# Talking to a Loop Phenylalanine: A Designed Minibinder on a Fluke Protein

Picture a phenylalanine on a surface loop, its greasy ring available to whatever docks beside it. It belongs to our target, a DUF3421 domain-containing protein from Digenea, the parasitic flukes; the sequence shown may be just one domain of it. Our binder is an 80-residue helical minibinder. Every structure and outcome here is a computed prediction, and none has been tested at the bench.

The target sequence: MFHPHQPQYPPQYPPQHQPQFQASAREVCLSWLPVFPNTSPPSNAIEAQSGIYVIRGREGRDVLPGKWTMRNGCGQIPFDGREKVVNSFEVLCNTSLFQNRQPCTWIPGSGGQVPPNAIQGGITETGEPLYIARGMVNNEWCVGKVHPSHGVAYFPWNGGEHNLRQYEVLCFTA

The starting binder: MTEYEKEIEKGAEILEEALRWALDYYNKAKERGMSEEELEWAKAYMKAILEKFKRVLKKYDLPIDEELEELLRKVEKVLQ

Predicted starting complex, target first:
Amino acid sequence: MFHPHQPQYPPQYPPQHQPQFQASAREVCLSWLPVFPNTSPPSNAIEAQSGIYVIRGREGRDVLPGKWTMRNGCGQIPFDGREKVVNSFEVLCNTSLFQNRQPCTWIPGSGGQVPPNAIQGGITETGEPLYIARGMVNNEWCVGKVHPSHGVAYFPWNGGEHNLRQYEVLCFTA
Amino acid sequence: MTEYEKEIEKGAEILEEALRWALDYYNKAKERGMSEEELEWAKAYMKAILEKFKRVLKKYDLPIDEELEELLRKVEKVLQ
Repeated sequence: MFHPHQPQYPPQYPPQHQPQFQASAREVCLSWLPVFPNTSPPSNAIEAQSGIYVIRGREGRDVLPGKWTMRNGCGQIPFDGREKVVNSFEVLCNTSLFQNRQPCTWIPGSGGQVPPNAIQGGITETGEPLYIARGMVNNEWCVGKVHPSHGVAYFPWNGGEHNLRQYEVLCFTA
Repeated sequence: MTEYEKEIEKGAEILEEALRWALDYYNKAKERGMSEEELEWAKAYMKAILEKFKRVLKKYDLPIDEELEELLRKVEKVLQ
């Protein structure tokens, strides 16, 4: 089976990696839900900080973690040196059966490294996994992407794409 | 009913709400005349949630009342 012109490496439709007869507890715990801009977030949307939601959006063949805030009304992703506005995006939501438990947590990371249980939130056009980061950019919390081969996390802020070598990574709770 | 079973039922309600959200998104996207590509993405997300929900319903032998049956029928018709 060869698809030499596969246009992209979306984190698939469904963003589930199934071994055949298994729905892991982790895959049931979190879901990406599509959202219209300027709507209220789902009540179970994951927050990196109060009022700052974890999203992913597409740019060409890339799927990129980013942020959504009610102040801006749209999603914003870090791409190609810029803070890109997206109107077609998904928000990460807690769909665990056990709502009293945290399905994910933020763990420190640095230098493009991620902890073992890091959640893949995106993928580059060349197939490199991207992970979900939060970090402080100019005294504001942002959500962005860990780009392992680049050794940093990138964050959308004030029209630009900012990088940090130290950040926190969203990981499945052990 | 044990506390464990109550937690499972509450979590199943969350998955049902996520499925209703996905169906509502699809219907609104179609009403707004979004592209066929965008509608296919909306269906893919709905299908992913449906598959998760079905596994949960089966694994925990959860009841399917008339309202939920109607939701599942509507979703399956869209995804056919």

That phenylalanine is the target's F36. Beside it run L33, P34 and V35, and across the site lies a second loop with T95, L97, F98 and Q99. Binder helix 1 spans both: Y4, E7 and I8 meet F98, I14 and L15 meet T95, W21 covers L33 and P42, and Y25 reaches F36. Helix 2 adds W41 near R58, Y45 beside P34 and E90, and K52, which hydrogen-bonds around E27, L30 and S31. This is our first running best.

1. We begin on helix 1 with I14F, L15V and R32P together. The predicted verdict on this trio is strongly reduced binding, so the start stays the running best. Before the swaps, I14 packs against the target's T95 and Q99, L15 against T95, and R32 against F36. Afterwards the model can't place any of the new side chains reliably. Proline tends to disrupt helices, so R32P is a fair suspect, but the swaps came together and the blame can't be divided.

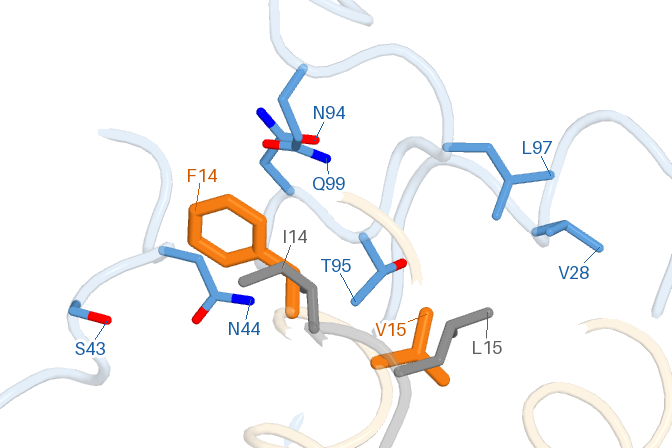
Close-up of I14F and L15V near the target's T95, L97 and Q99, with the old side chains gray, the new ones orange and the target's residues blue. Here and below, any dashes link polar atoms that lie close in one sampled model; the text follows the consensus of the predictions, so the two can differ.

2. Next comes R55T, on helix 2. The R55T variant's affinity for the target is predicted to be maintained, and the swap is not carried forward. Neither the arginine nor the threonine holds a steady contact with the target, which probably explains the quiet result. Elsewhere, the binder's W41 picks up packing on P14.

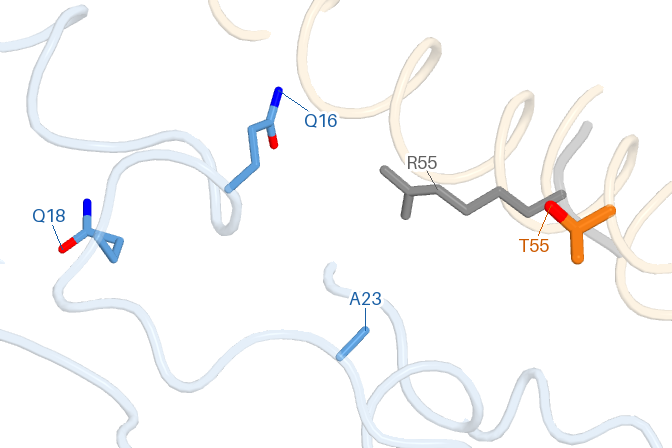
Close-up of R55T, with the target's Q16, Q18 and A23 drawn.

3. Back to helix 1 for I14L with L15M. The binder with this pair is predicted to underperform the running best, so the start holds its place. L14 keeps Q99 but loses T95, while M15 leaves T95 for L97. The whole pose shifts: the binder's E7 trades F98 for N100, and W41 lets go of P10. Perhaps leucine's different branching fits less well beside T95, though the pair can't be separated.

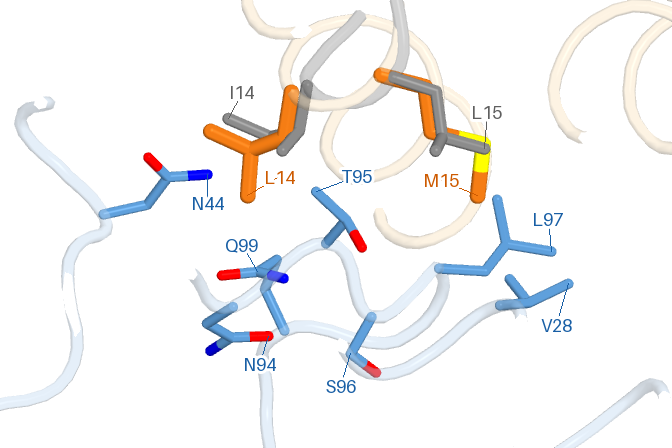
Close-up of I14L and L15M, with target residues including T95, L97 and Q99 drawn.

4. On helix 2 we try K47R and A48P. The affinity conferred by the pair is predicted to exceed that of the running best, and both swaps are carried forward. Yet neither position touches the target steadily, before or after. What changes is the pose: E7 gains a hydrogen bond to N100, K10 packs on Q99 and W21 on T39, while I49 leaves L33 and K52 loses its hydrogen bonds to the backbone of E27 and L30. These contacts don't tell us why the result improves.

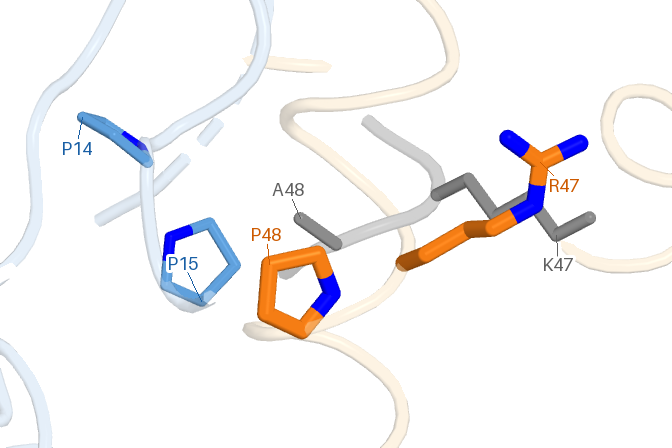
Close-up of K47R and A48P, with the target's P14 and P15 drawn.

5. Now Y45F, alone, in the middle of helix 2. Binding to the target after Y45F is predicted to be improved, tentatively, and the swap joins the running best. Y45 packs on P34 and E90 and hydrogen-bonds to E90. F45 gives up that bond, keeps the packing and adds W32. Nearby, W41 gains P34, while K10 loses Q99. The inference is modest: this position doesn't need tyrosine's hydroxyl.

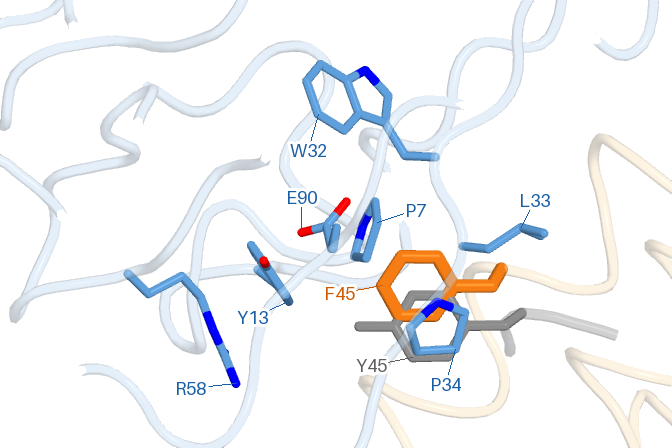
Close-up of Y45F, with target residues including W32, P34 and E90 drawn.

6. The next variant combines E7H and E17L on helix 1 with K52M on helix 2. The predicted verdict on the combination is reduced binding, and the running best stands. H7 keeps F98 and adds N100. E17, only marginally near S43, becomes a leucine with no steady contact. K52 had hydrogen bonds to S31 and the backbone of V28; M52 keeps only packing on V28. The pose also shifts, costing L15 its contact with T95, W41 its contact with P34 and F45 its contact with W32. Methionine's inability to replace lysine's polar contacts may contribute, but the trio hides each share.

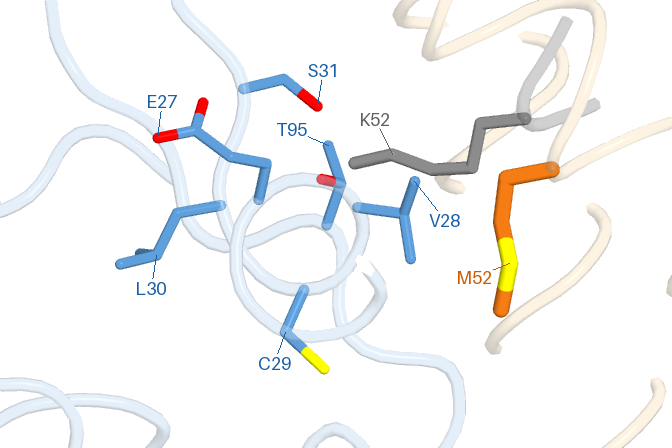
Close-up of K52M, with target residues including V28, S31 and T95 drawn.

7. Here E7Q and K28E on helix 1 join F45D on helix 2. The affinity of this variant for the target is predicted to increase, and all these swaps are carried forward. Q7 still packs on F98, and E28 still packs on F36. D45 keeps P34 and E90, loses W32, and forms a salt bridge with R56, although its negative charge also sits close to that of E90. Contacts from L15 to T95, W21 to T39 and W41 to P34 disappear. The attraction to R56 may help, with repulsion from E90 eating into it, but no single swap earns the credit.

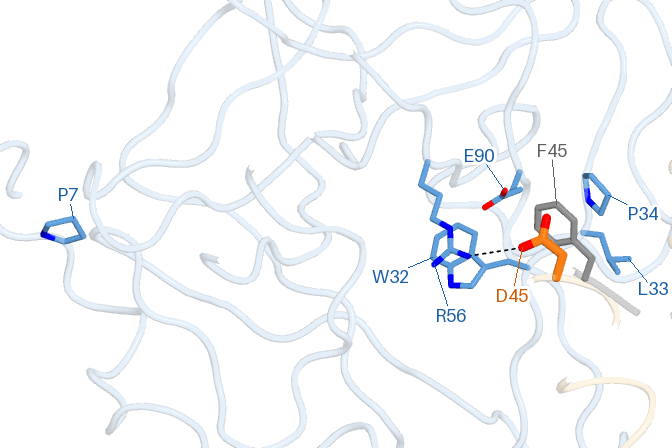
Close-up of F45D, with target residues including P34, R56 and E90 drawn.

8. K54M stands alone on helix 2. The binder with K54M is predicted to match the running best, which stays as it was. Neither side chain makes steady contact with the target, so losing a positive charge here seems to matter little.

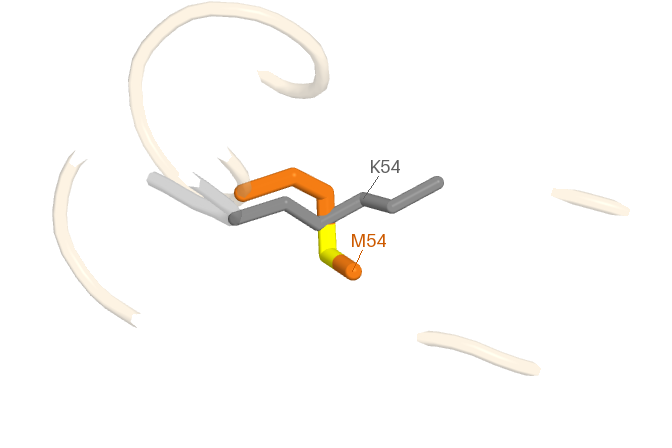
Close-up of K54M, with no target residue close enough to be drawn.

9. Three swaps line helix 1: G11N, A18L and Y25F. The affinity they confer is predicted to trail that of the running best, and none is kept. On paper the contacts look generous. N11 hydrogen-bonds to the backbone of T95 and S96 and packs on L97, L18 adds N44 to L33, and F25 keeps P34, V35 and F36 while adding S88. But I14 loses T95 and V56 loses L97. Added bulk at 11 and 18 may crowd a close-fitting helix, though the contacts don't settle it.

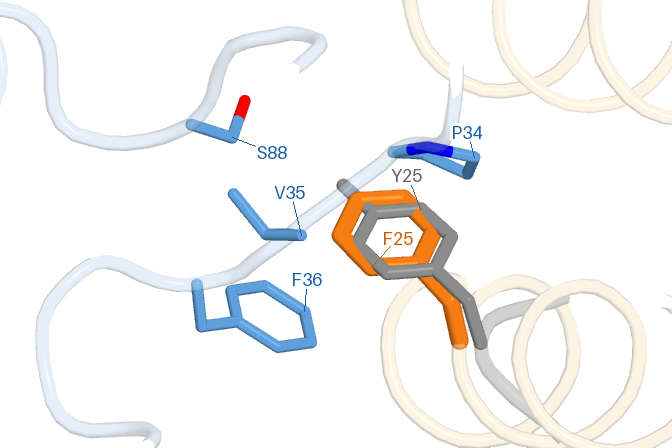
Close-up of Y25F, with the target's P34, V35, F36 and S88 drawn.

10. Y25F returns, now with L50Y and K54M on helix 2. Binding to the target is predicted to be unchanged, tentatively, and the running best remains. F25 packs on P34, V35 and F36 just as Y25 does, while positions 50 and 54 stay without steady target contact. The likely reading is that the ring at 25 does the work that matters.

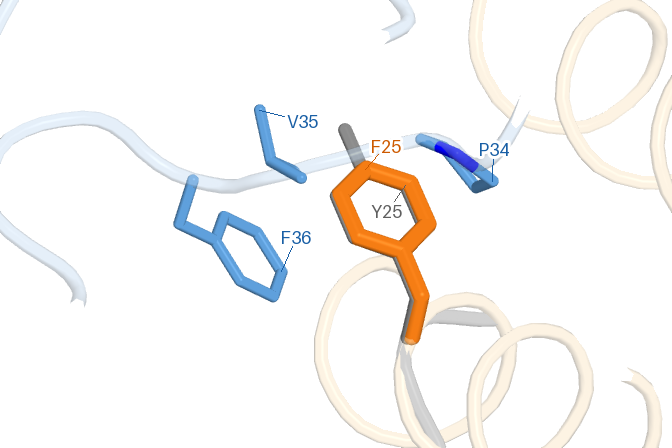
Close-up of Y25F, the old binder laid onto the new pose, with the target's P34, V35 and F36 drawn.

11. G11N also returns, with W21R and K54M. The predicted verdict is strongly reduced binding, and nothing is carried forward. W21 packs on L33 and P42 and hydrogen-bonds to the backbone of P34. R21 still packs on L33 and P42, but its hydrogen bond moves to the backbone of S40. N11 packs on L97, L15 gains T95 and A18 loses L33. A charged arginine probably suits this greasy patch less well than an aromatic ring, though G11N may share the blame.

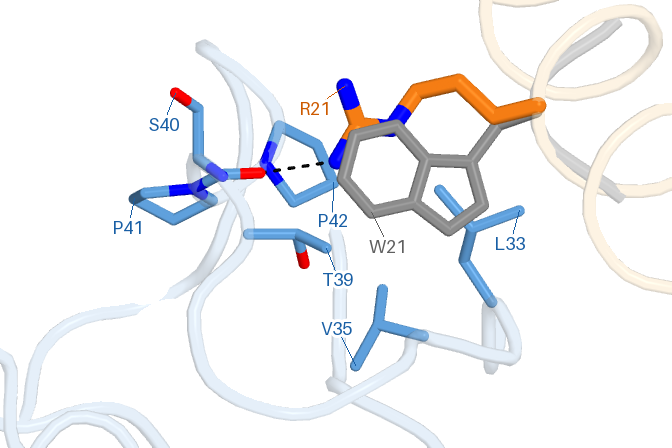
Close-up of W21R, the old binder laid onto the new pose, with target residues including L33, S40 and P42 drawn.

12. This variant reshuffles aromatics, with W21Y and Y25W on helix 1 and Y60V on helix 2. Its affinity for the target is predicted to be maintained, and the running best stays. Y21 keeps P42 and gains V35, but gives up L33 and the bond to the backbone of P34. W25 keeps its packing and adds a hydrogen bond to the backbone of V35. V60 loses L97, while E38 gains a hydrogen bond to S88. Keeping a ring at both 21 and 25 may be what holds the balance.

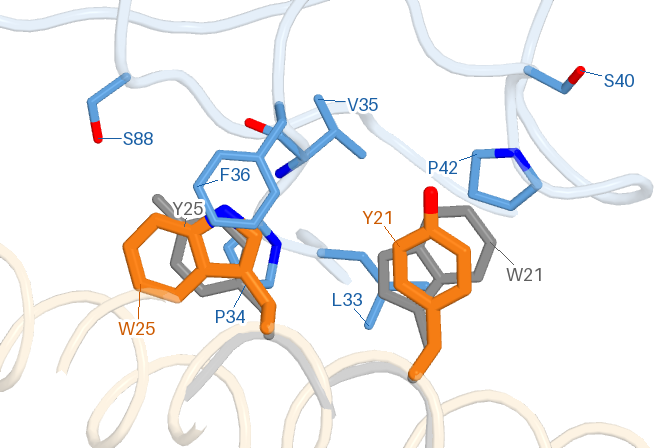
Close-up of W21Y and Y25W, with target residues including L33, P34, V35, F36 and P42 drawn.

13. R32F on helix 1 meets I49S and K52L on helix 2. The binder with these swaps is predicted to underperform the running best by a wide margin, so all are dropped. R32 packs on F36, but F32 has no steady contact. I49 packs on S31, and the smaller S49 hardly reaches it. K52, only marginally near C29, L30 and T95, becomes a leucine packed on F21 and V28. The pose shifts, and W21 gains T39. Serine's small size fits the lost packing at 49, but the loss can't be pinned on one swap.

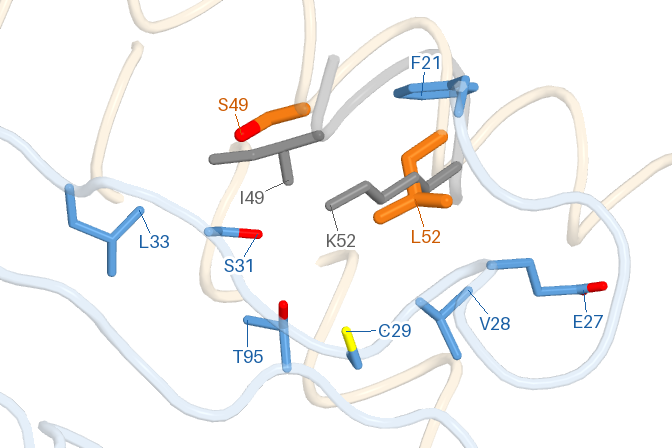
Close-up of I49S and K52L, with target residues including F21, V28 and S31 drawn.

14. Y25F is now paired with E38A and K52R on helix 2. The affinity conferred by the set is predicted to equal that of the running best, which stays in place. F25 keeps its packing. A38 loses a marginal approach to S88. R52 packs on C29 and hydrogen-bonds to T95, while W21 gains V35 and W41 gains E90. Arginine preserves lysine's positive charge, which may be why 52 tolerates it.

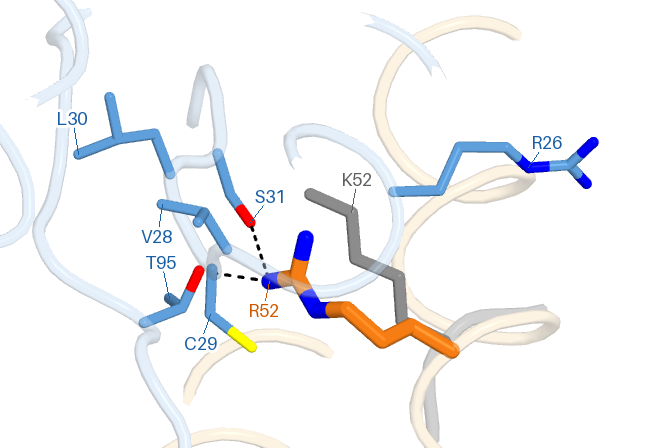
Close-up of K52R, with target residues including C29, S31 and T95 drawn.

15. Y25F finally appears by itself. Binding to the target is predicted to be unchanged, tentatively, and the running best keeps its tyrosine. F25 packs on P34, V35 and F36 as before, and K52 gains a hydrogen bond to the backbone of E27. With nothing else altered, the hydroxyl at 25 looks dispensable.

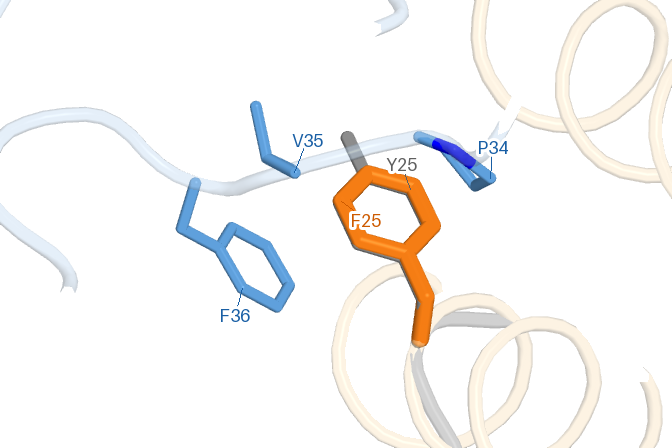
Close-up of Y25F, the old binder laid onto the new pose, with the target's P34, V35 and F36 drawn.

16. I14V and Y25I on helix 1 come with D45A on helix 2. The predicted verdict is unchanged binding, and the swaps are not adopted. V14 keeps T95 and Q99. I25 holds P34 and F36 but loses V35. A45 still packs on P34 and E90, without the salt bridge to R56. L15 gains T95, W21 gains V35 and A22 gains P34, while W41 loses R58 and I49 loses S31. At 45, alanine removes both the attraction to R56 and the repulsion from E90, which may roughly cancel.

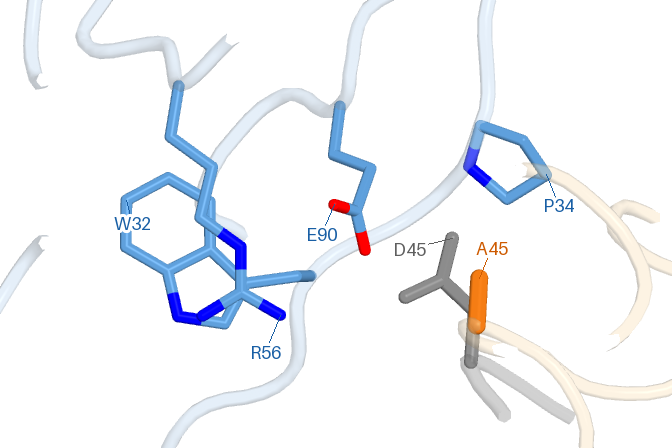
Close-up of D45A, with the target's W32, P34, R56 and E90 drawn.

So the overall best is the variant from paragraph 7, carrying E7Q, K28E, Y45D, K47R and A48P relative to the start. It is predicted to bind far better than the starting design.

The final binder: MTEYEKQIEKGAEILEEALRWALDYYNEAKERGMSEEELEWAKADMRPILEKFKRVLKKYDLPIDEELEELLRKVEKVLQ

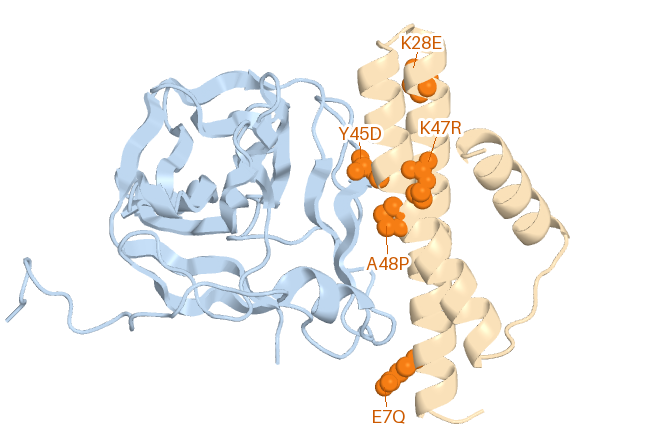
The whole final complex, target pale blue and binder pale orange, with the side chains that differ from the start shown as orange spheres.

What does this target want from a binder? The predictions favor a greasy helix 1 laid across both loops. Near F98, Y4 and I8 supply packing, and position 7 accepts glutamine. At 14, beside T95 and Q99, isoleucine serves well and valine appears tolerated; leucine and phenylalanine appear only in weaker combinations. At 21, over L33 and P42, favor tryptophan or perhaps tyrosine, and be wary of arginine. At 25, facing P34, V35 and F36, an aromatic ring works with or without its hydroxyl, and isoleucine may pass. Around F36, position 28 accepts glutamate, while both replacements of R32 sit in much weaker combinations.

On helix 2, position 45 is forgiving: phenylalanine improves on tyrosine, and aspartate can pair with R56, though alanine does about as well in company. Keep 52 positively charged, since methionine and leucine both appear in losing sets, and keep I49 greasy. Be cautious about added bulk at 11 and 18. Finally, K47R with A48P is a reminder that swaps away from the interface can shift the whole pose, for reasons the contacts don't reveal.